# Antibody side chains against a MoaD/ThiS family protein

The target was a MoaD/ThiS family protein from Fusobacterium.

Target sequence: MKINVKYLTKVQKVLGKKKEEFEIEQETDIKSFIENYLLKKHRELKDVFFSNGSYNEEILIFLNDNQETIEGSAKLGEGDNLTFMVAISGG

Starting antibody Fv, with each chain numbered sequentially: VH: QVQLVQSGAEVKKPGASVKVSCKASGYTFTDIPINWVRQAPGQGLEWMGWIYADIELKNYAQKVQGRVTMTADTSTSTAYMDLRSLRSDDTAVYYCARIDLLGDIYGLDVWGQGTTVTVSS VL: DIVMTQTPLSLSVTPGQPASISCKSSQSVLLSSGLNTLYWYLQKPGQPPQLLIYKVSNRFSGVPDRFSGSGSGTDFTLKISRVEAEDVGIYYCMQNRRFTLTFGQGTKVEIK

Co-folded model of the target and the binder:
């Protein structure tokens, strides 16, 4: 399955890219995608996504223009668009 | 200088649609979301949503979700707000504004001049 | 949505006297970074809103030092140490936590 991933704000700046395709082998939720695909490929995002041993609550996630939570039950499928951004950084 | 210039006043009937434009200049249009805020006569400010032009990512206020579409044309650095199924209580001044992500502010630092939309029979 | 509640909704102030406006949010606007996402705007008669205070207490460029902001979490205050005729207008607090913006109802400030 192909997943279209887009990066904005601090996520884009840390990676140096705006978008990327991922191949996933099976339907997965957002948390599993982050842990098993995104952060494995892009270790530099660990400090963007984690704060004090838990997920950074300022990460915004959009699945096909619907805002989702990391702990949500939404499943990723073929051709889905998944966008990650940090709303505001503390400076 | 950074500017947001909006389209002119509109008069519409109930049930129609309106499309307001917001042309940006003096900065990189694709780097900063455009927000839309409206103000009914004698009322406060109501945020309607924003759009990131580069990828057309949108975030709509719950109150207008389903009736609003925000789009952008990166070749002309212009954002659009389309409000459908107009009602008389959609009569307002519609503002575009940007969030300063390039500096330290992260607030709505530059506003358009406003577009008056009147919905009347 | 985070509801922003301003008090009072209207103020009539003798020139040269102080004014204070309260803004309370229904949920914390404090980020994990320690930053509060709280802003103040002034809308002068016949004009678009203009940014006055950003991130609780920082004056925007050109804003006189008689304006100050304070607060944290859910309780915020805008103070004008000595109100002048040019300060007339409607003051709005705004939060933009998670880029979902909400405004207070506004506080109209008039000169007695």

All structures and binding outcomes here were computed, and none came from measurement.

## Light CDR3 and heavy CDR2

The first step, light Arg98Val, weakened the modelled interaction relative to the starting design, which remained the incumbent. The arginine had hydrogen-bonded to the backbone of target Glu57 and Ile59 and rested against target Leu60. Valine is short and has no side-chain hydrogen-bond donor, which may explain why the variant could not be placed reliably on the target.

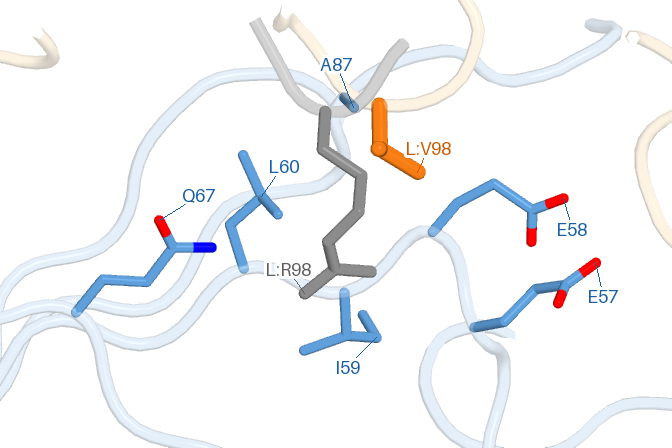
Light Arg98Val beside target Glu57, Ile59 and Leu60, with the old side chain gray, the new one orange and target residues blue. Here and below, any dashes link polar atoms that lie close in one sampled model; the description keeps to bonds found in a majority of the models.

Heavy Tyr52Met, light Asn96Val and light Arg97Asn came together, and the modelled interaction got weaker. The original residues had, respectively, packed against target Leu8, grazed target Ile88 and formed a salt bridge with target Glu57. With three replacements and no dependable structure, the cause could not be assigned.

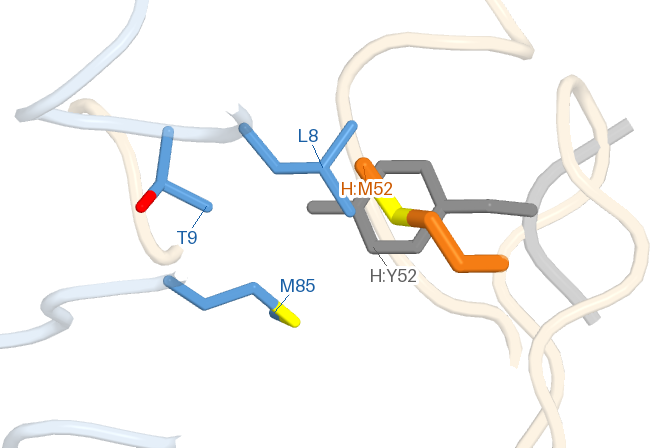
Heavy Tyr52Met near target Leu8, Thr9 and Met85.

Light Arg97Ser alone also gave a weaker predicted interaction. Small, neutral serine could not reproduce the salt bridge to target Glu57, and the binding pose became uncertain, suggesting that this charge pair helped position the loop.

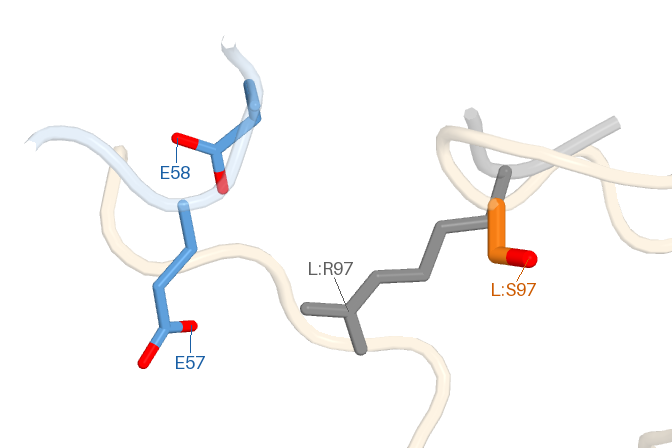
Light Arg97Ser beside target Glu57 and Glu58.

With heavy Tyr52Thr, the modelled interaction weakened. No trustworthy complex emerged, but threonine probably lacked the reach and broad surface that the aromatic ring had offered target Leu8.

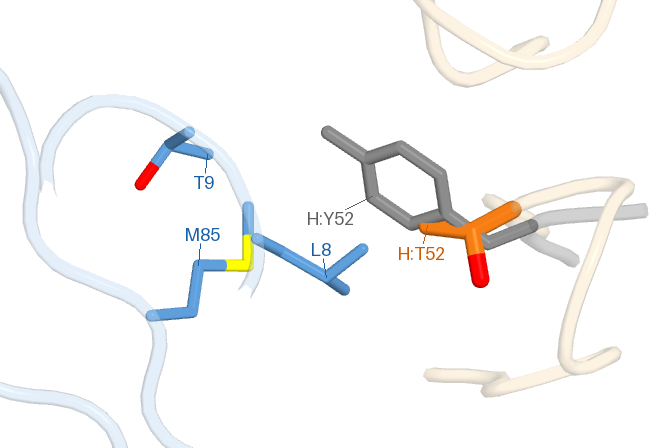
Heavy Tyr52Thr with target Leu8, Thr9 and Met85.

Pairing heavy Asp54Glu with light Arg98Lys made the predicted interaction weaker. Both charges were preserved, yet the antibody had no reliable placement. The longer acid may have disturbed the salt bridge to target Lys18, or lysine's single amino group may have failed to span the target backbone at Glu57 and Ile59.

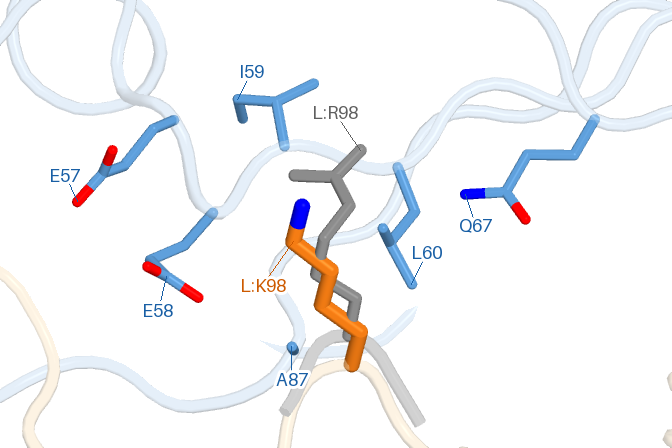
Light Arg98Lys near target Glu57, Ile59 and Leu60.

Heavy Asp54Asn left the modelled interaction about the same and was not kept. Asparagine made no consistent contact, so the salt bridge to target Lys18 disappeared, as did packing between heavy Leu57 and target Thr83. That bridge apparently contributed little, as is common when water competes for a charge pair.

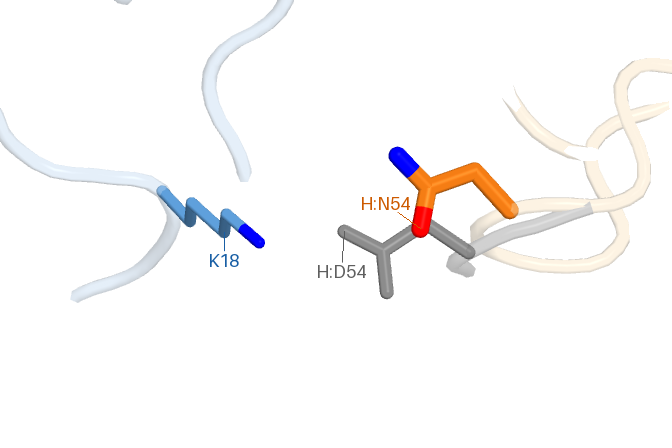
Heavy Asp54Asn beside target Lys18.

The next step, light Arg98Tyr, weakened the predicted interaction and left the pose unresolved. Tyrosine supplied bulk, but it lacks the charge and multiple donors of arginine's guanidinium group, which probably suited the backbone at target Glu57 and Ile59.

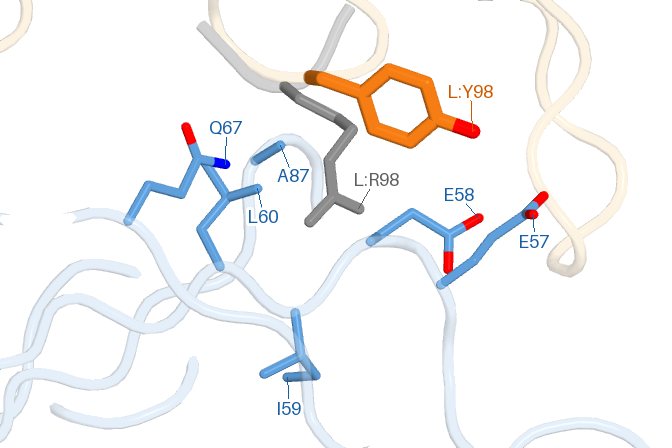
Light Arg98Tyr with target Glu57, Ile59 and Leu60.

Combining light Thr37Met, Arg97Asn and Arg98Tyr likewise produced a weaker modelled interaction. This altered a contact with target Ile88 and removed both arginines facing the target's Glu57 region. No credible complex remained, and since the tyrosine had already done harm alone, little could be learned about the methionine.

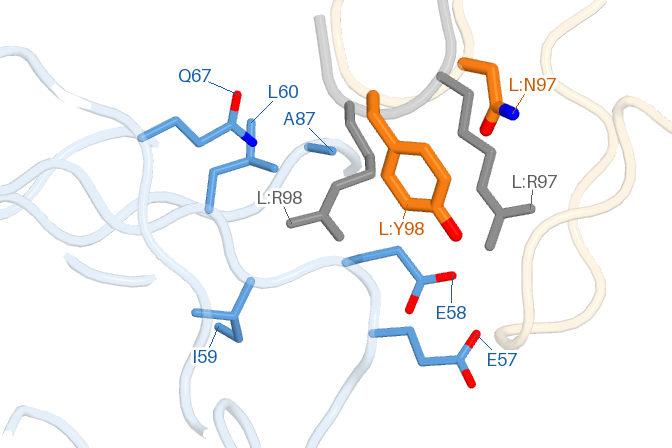
Light Arg98Tyr and Arg97Asn near target Glu57, Glu58, Ile59 and Leu60.

## Light CDR1 and the two CDR3 loops

After light Ser32Tyr, the modelled interaction was essentially unchanged. Serine had only brushed target Asn56, Glu57 and Glu58, whereas the tyrosine residue packed against target Asn56 and made a backbone hydrogen bond to target Glu58. The added contacts brought no evident benefit, and the starting design stayed the incumbent.

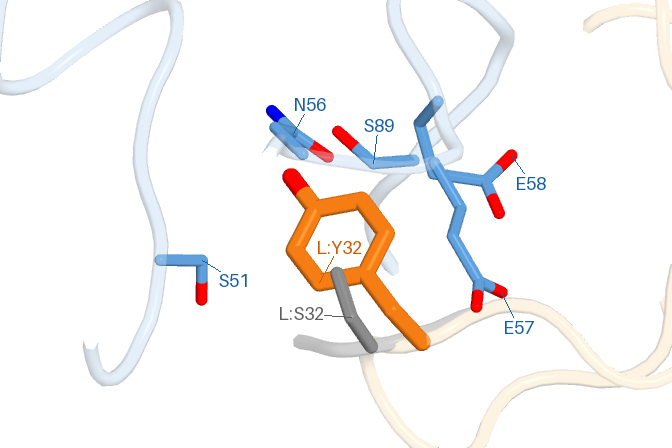
Light Ser32Tyr beside target Asn56, Glu57 and Glu58.

Heavy Leu101His with heavy Tyr106Asp made the modelled interaction much stronger, and both were carried forward. Histidine retained the packing against target Thr9. Aspartate gave up tyrosine's packing against target Ile88 and hydrogen bond to target Ser89, only skimming target Ala87 and Ile88.

The gains appeared elsewhere: heavy Asp31 formed a salt bridge with target Lys18, heavy Trp50 reached target Met85, and heavy Leu102 met target Thr9, although heavy Asn59 left target Phe62. Removing a bulky ring may have let the heavy chain settle differently, but neither replacement was tested alone.

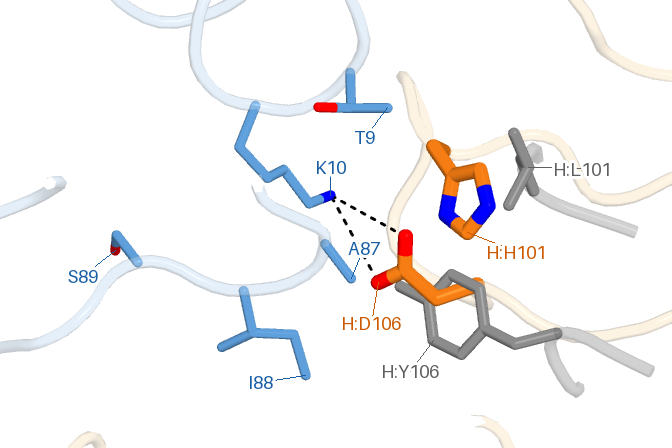
Heavy Tyr106Asp and Leu101His with target Thr9, Ala87, Ile88 and Ser89.

Heavy Pro33Leu, heavy Leu102Glu and light Phe99Leu strengthened the predicted interaction further, giving a new incumbent. Heavy Leu102 had packed against target Thr9 and Gln12 and made a backbone hydrogen bond to target Lys13. Glutamate instead formed a salt bridge with that helix lysine. Light position 99 shifted from target Thr9, Leu60, Met85, Val86 and Ala87 to just Ala87 and Ile88, while heavy position 33 had no lasting contact before or after.

Heavy His101 also gained hydrogen bonds to the backbone of target Val86 and Ala87, though the heavy Asp31 bridge and two light-chain packing contacts were lost. The new charge pair was a plausible contributor, but its share was not isolated.

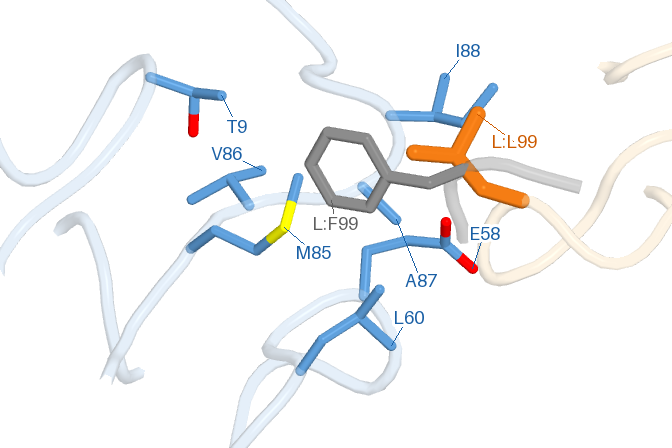
Light Phe99Leu among target Leu60, Met85, Ala87 and Ile88.

The modelled interaction became far weaker with heavy Glu102Asp and light Arg98His. Both replacements shortened a polar side chain, one paired with target Lys13 and the other bonded to the target's Glu57 to Ile59 stretch. Either could have fallen out of reach, but the structure was too uncertain to tell.

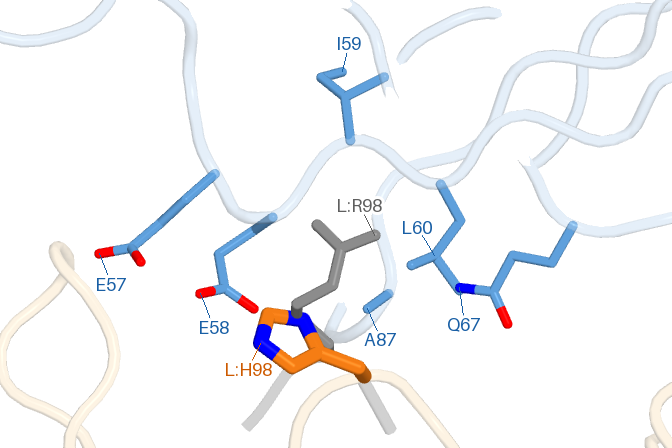
Light Arg98His near target Glu57, Glu58, Ile59 and Leu60.

Heavy Ile55Tyr, light Ser32His and light Leu99Thr together greatly weakened the predicted interaction. The tyrosine added target Lys6 to the existing Leu8 contact, but the histidine traded a hydrogen bond with target Ser51 for glancing contacts. Threonine scarcely reached target Leu60, Ala87 and Ile88. Despite some new packing elsewhere, heavy His101 lost both bonds to the target backbone and light Thr37 left target Ile88. A small polar residue facing this hydrophobic patch was one possible cause.

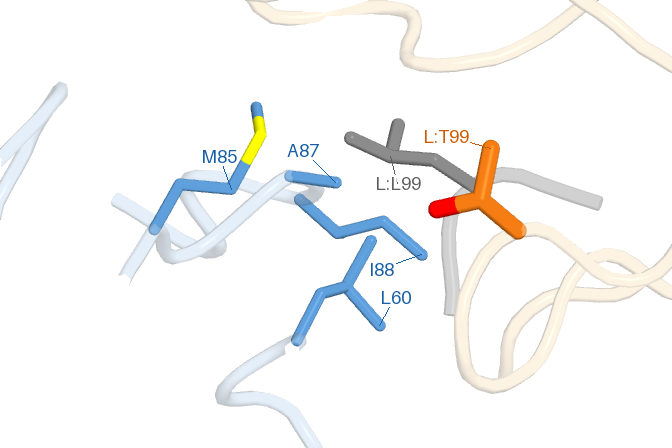
Light Leu99Thr with target Leu60, Met85, Ala87 and Ile88.

A single replacement, light Leu31Gln, made the modelled interaction weaker. Glutamine still lay against target Glu58 and Ile88, while hydrogen bonds elsewhere were both gained and lost. The contacts did not clearly explain the result, though a polar amide may have been a poorer partner for target Ile88.

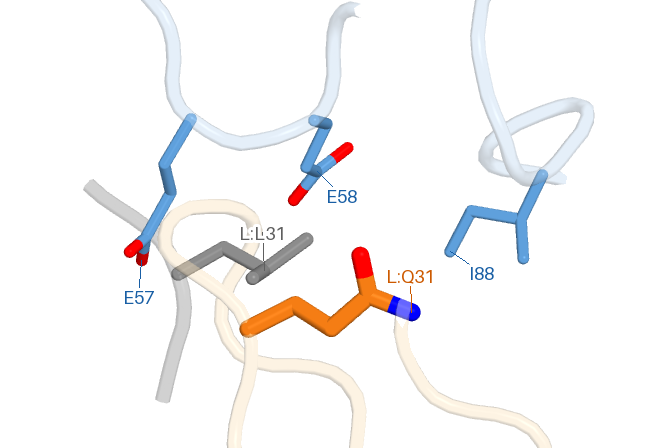
Light Leu31Gln beside target Glu57, Glu58 and Ile88.

## Around target Met85 and Ile88

Heavy Ala53Pro, heavy His101Leu and light Leu99Phe yielded a stronger modelled interaction and became the incumbent. Heavy Leu101 surrendered histidine's bonds to the target backbone but packed against target Thr9 and Met85. Light Phe99 added target Met85 to its Ala87 and Ile88 contacts, and light Asn96 gained packing against target Ile88. Heavy position 53 made no consistent contact in either form. Better hydrophobic coverage or a loop stiffened by proline could have been responsible.

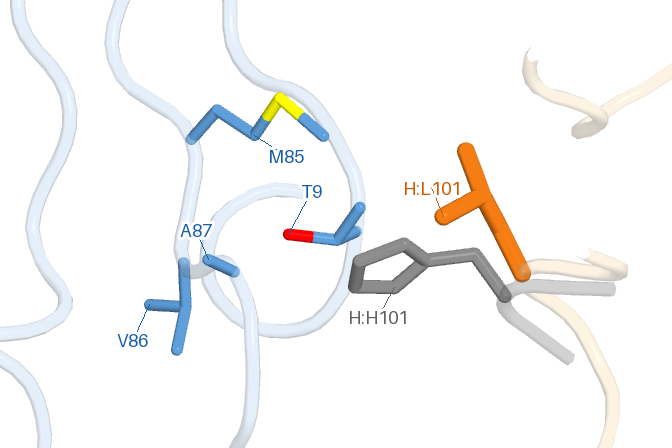
Heavy His101Leu near target Thr9, Met85, Val86 and Ala87.

When heavy Tyr52Ile was combined with light Leu35Met, the predicted interaction weakened. Isoleucine touched target Met85 in place of Leu8, and methionine added target Ile88 to the Gly90 contact. Meanwhile, heavy Leu33 and Leu101 lost the packing they had against target Met85 in the incumbent, and light Asn96 left target Ile88. Together with the earlier threonine result, this suggested a preference for tyrosine at heavy position 52.

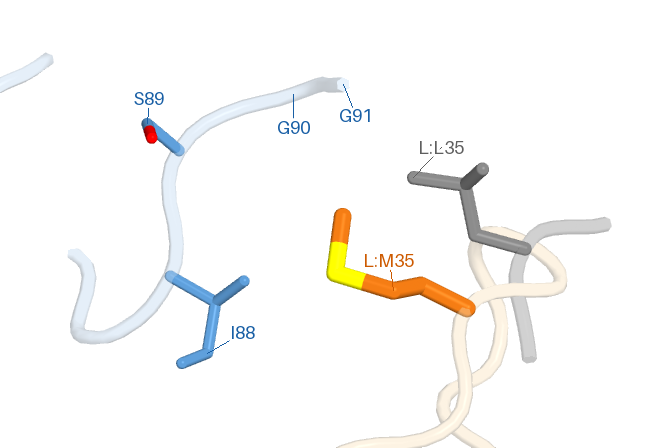
Light Leu35Met beside target Ile88, Ser89 and Gly90.

Light Arg98Glu plus light Phe99Ile left the modelled interaction much weaker, with no convincing pose. In the incumbent, the arginine had hydrogen-bonded to target Gln67 as well as the Glu57 to Ile59 stretch. Glutamate removed the side-chain donors and was probably repelled by the target's nearby acids. Any effect of isoleucine on packing against target Met85, Ala87 and Ile88 could not be separated out.

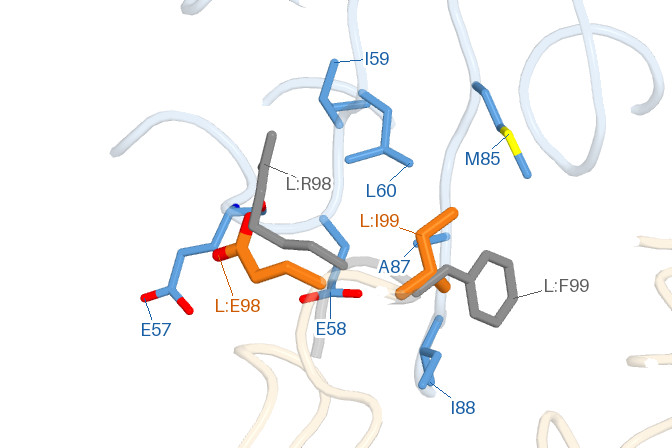
Light Arg98Glu and Phe99Ile laid onto the earlier design's pose, with target Glu57, Glu58, Leu60, Met85 and Ile88.

Light Phe99Leu, this time alone, strengthened the modelled interaction and was kept. Leucine retained target Ala87 and Ile88 and exchanged target Met85 for Leu60. Heavy Leu33 and Leu101 also lost contact with target Met85, so fit near Leu60 seemed to matter more than covering that methionine. The result also implied that the earlier gain had come from heavy Ala53Pro, heavy His101Leu or both, rather than from the accompanying phenylalanine.

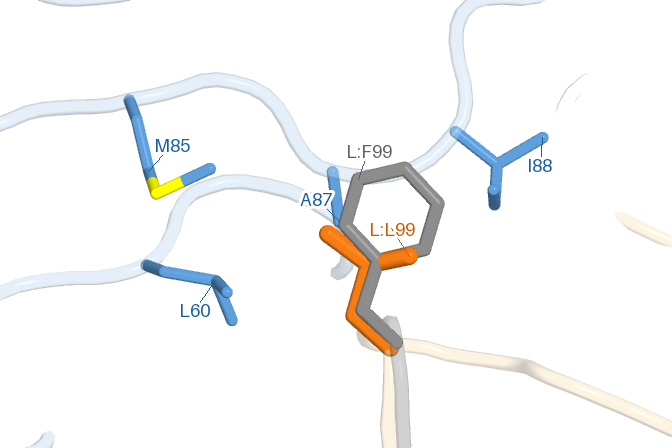
Light Phe99Leu with target Leu60, Met85, Ala87 and Ile88.

## The whole interface

That last incumbent was the best design overall, with a predicted interaction far stronger than at the start. It carried heavy Pro33Leu, Ala53Pro, Leu102Glu and Tyr106Asp, plus light Phe99Leu.

Final sequences: VH: QVQLVQSGAEVKKPGASVKVSCKASGYTFTDILINWVRQAPGQGLEWMGWIYPDIELKNYAQKVQGRVTMTADTSTSTAYMDLRSLRSDDTAVYYCARIDLEGDIDGLDVWGQGTTVTVSS VL: DIVMTQTPLSLSVTPGQPASISCKSSQSVLLSSGLNTLYWYLQKPGQPPQLLIYKVSNRFSGVPDRFSGSGSGTDFTLKISRVEAEDVGIYYCMQNRRLTLTFGQGTKVEIK

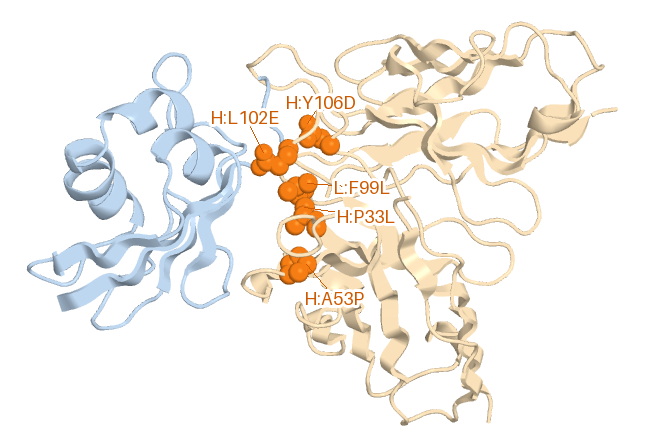
The final complex, with the target pale blue, the antibody pale orange and side chains that differ from the start as orange spheres.

The predictions favored two arginines facing the target's acidic loop and adjoining strand: light Arg97 for a salt bridge with target Glu57, and light Arg98 for hydrogen bonds to the target backbone. Beside them, they favored leucine at light position 99 against target Leu60, Ala87 and Ile88, and leucine at light position 31 against target Glu58 and Ile88.

On the heavy chain, the preferred design used aromatic and aliphatic side chains, with Tyr52 and Ile55 over target Leu8, and Trp50 and Leu57 over target Phe62. It also placed heavy Glu102 opposite target Lys13 and a compact heavy Asp106 against target Ile88, though both arrived only in combined steps.

The models argued against replacing either arginine, shrinking heavy Tyr52, or putting polar side chains at light position 31 and, less certainly, 99. Extra contacts were not enough on their own, and the salt bridge to target Lys18 appeared dispensable.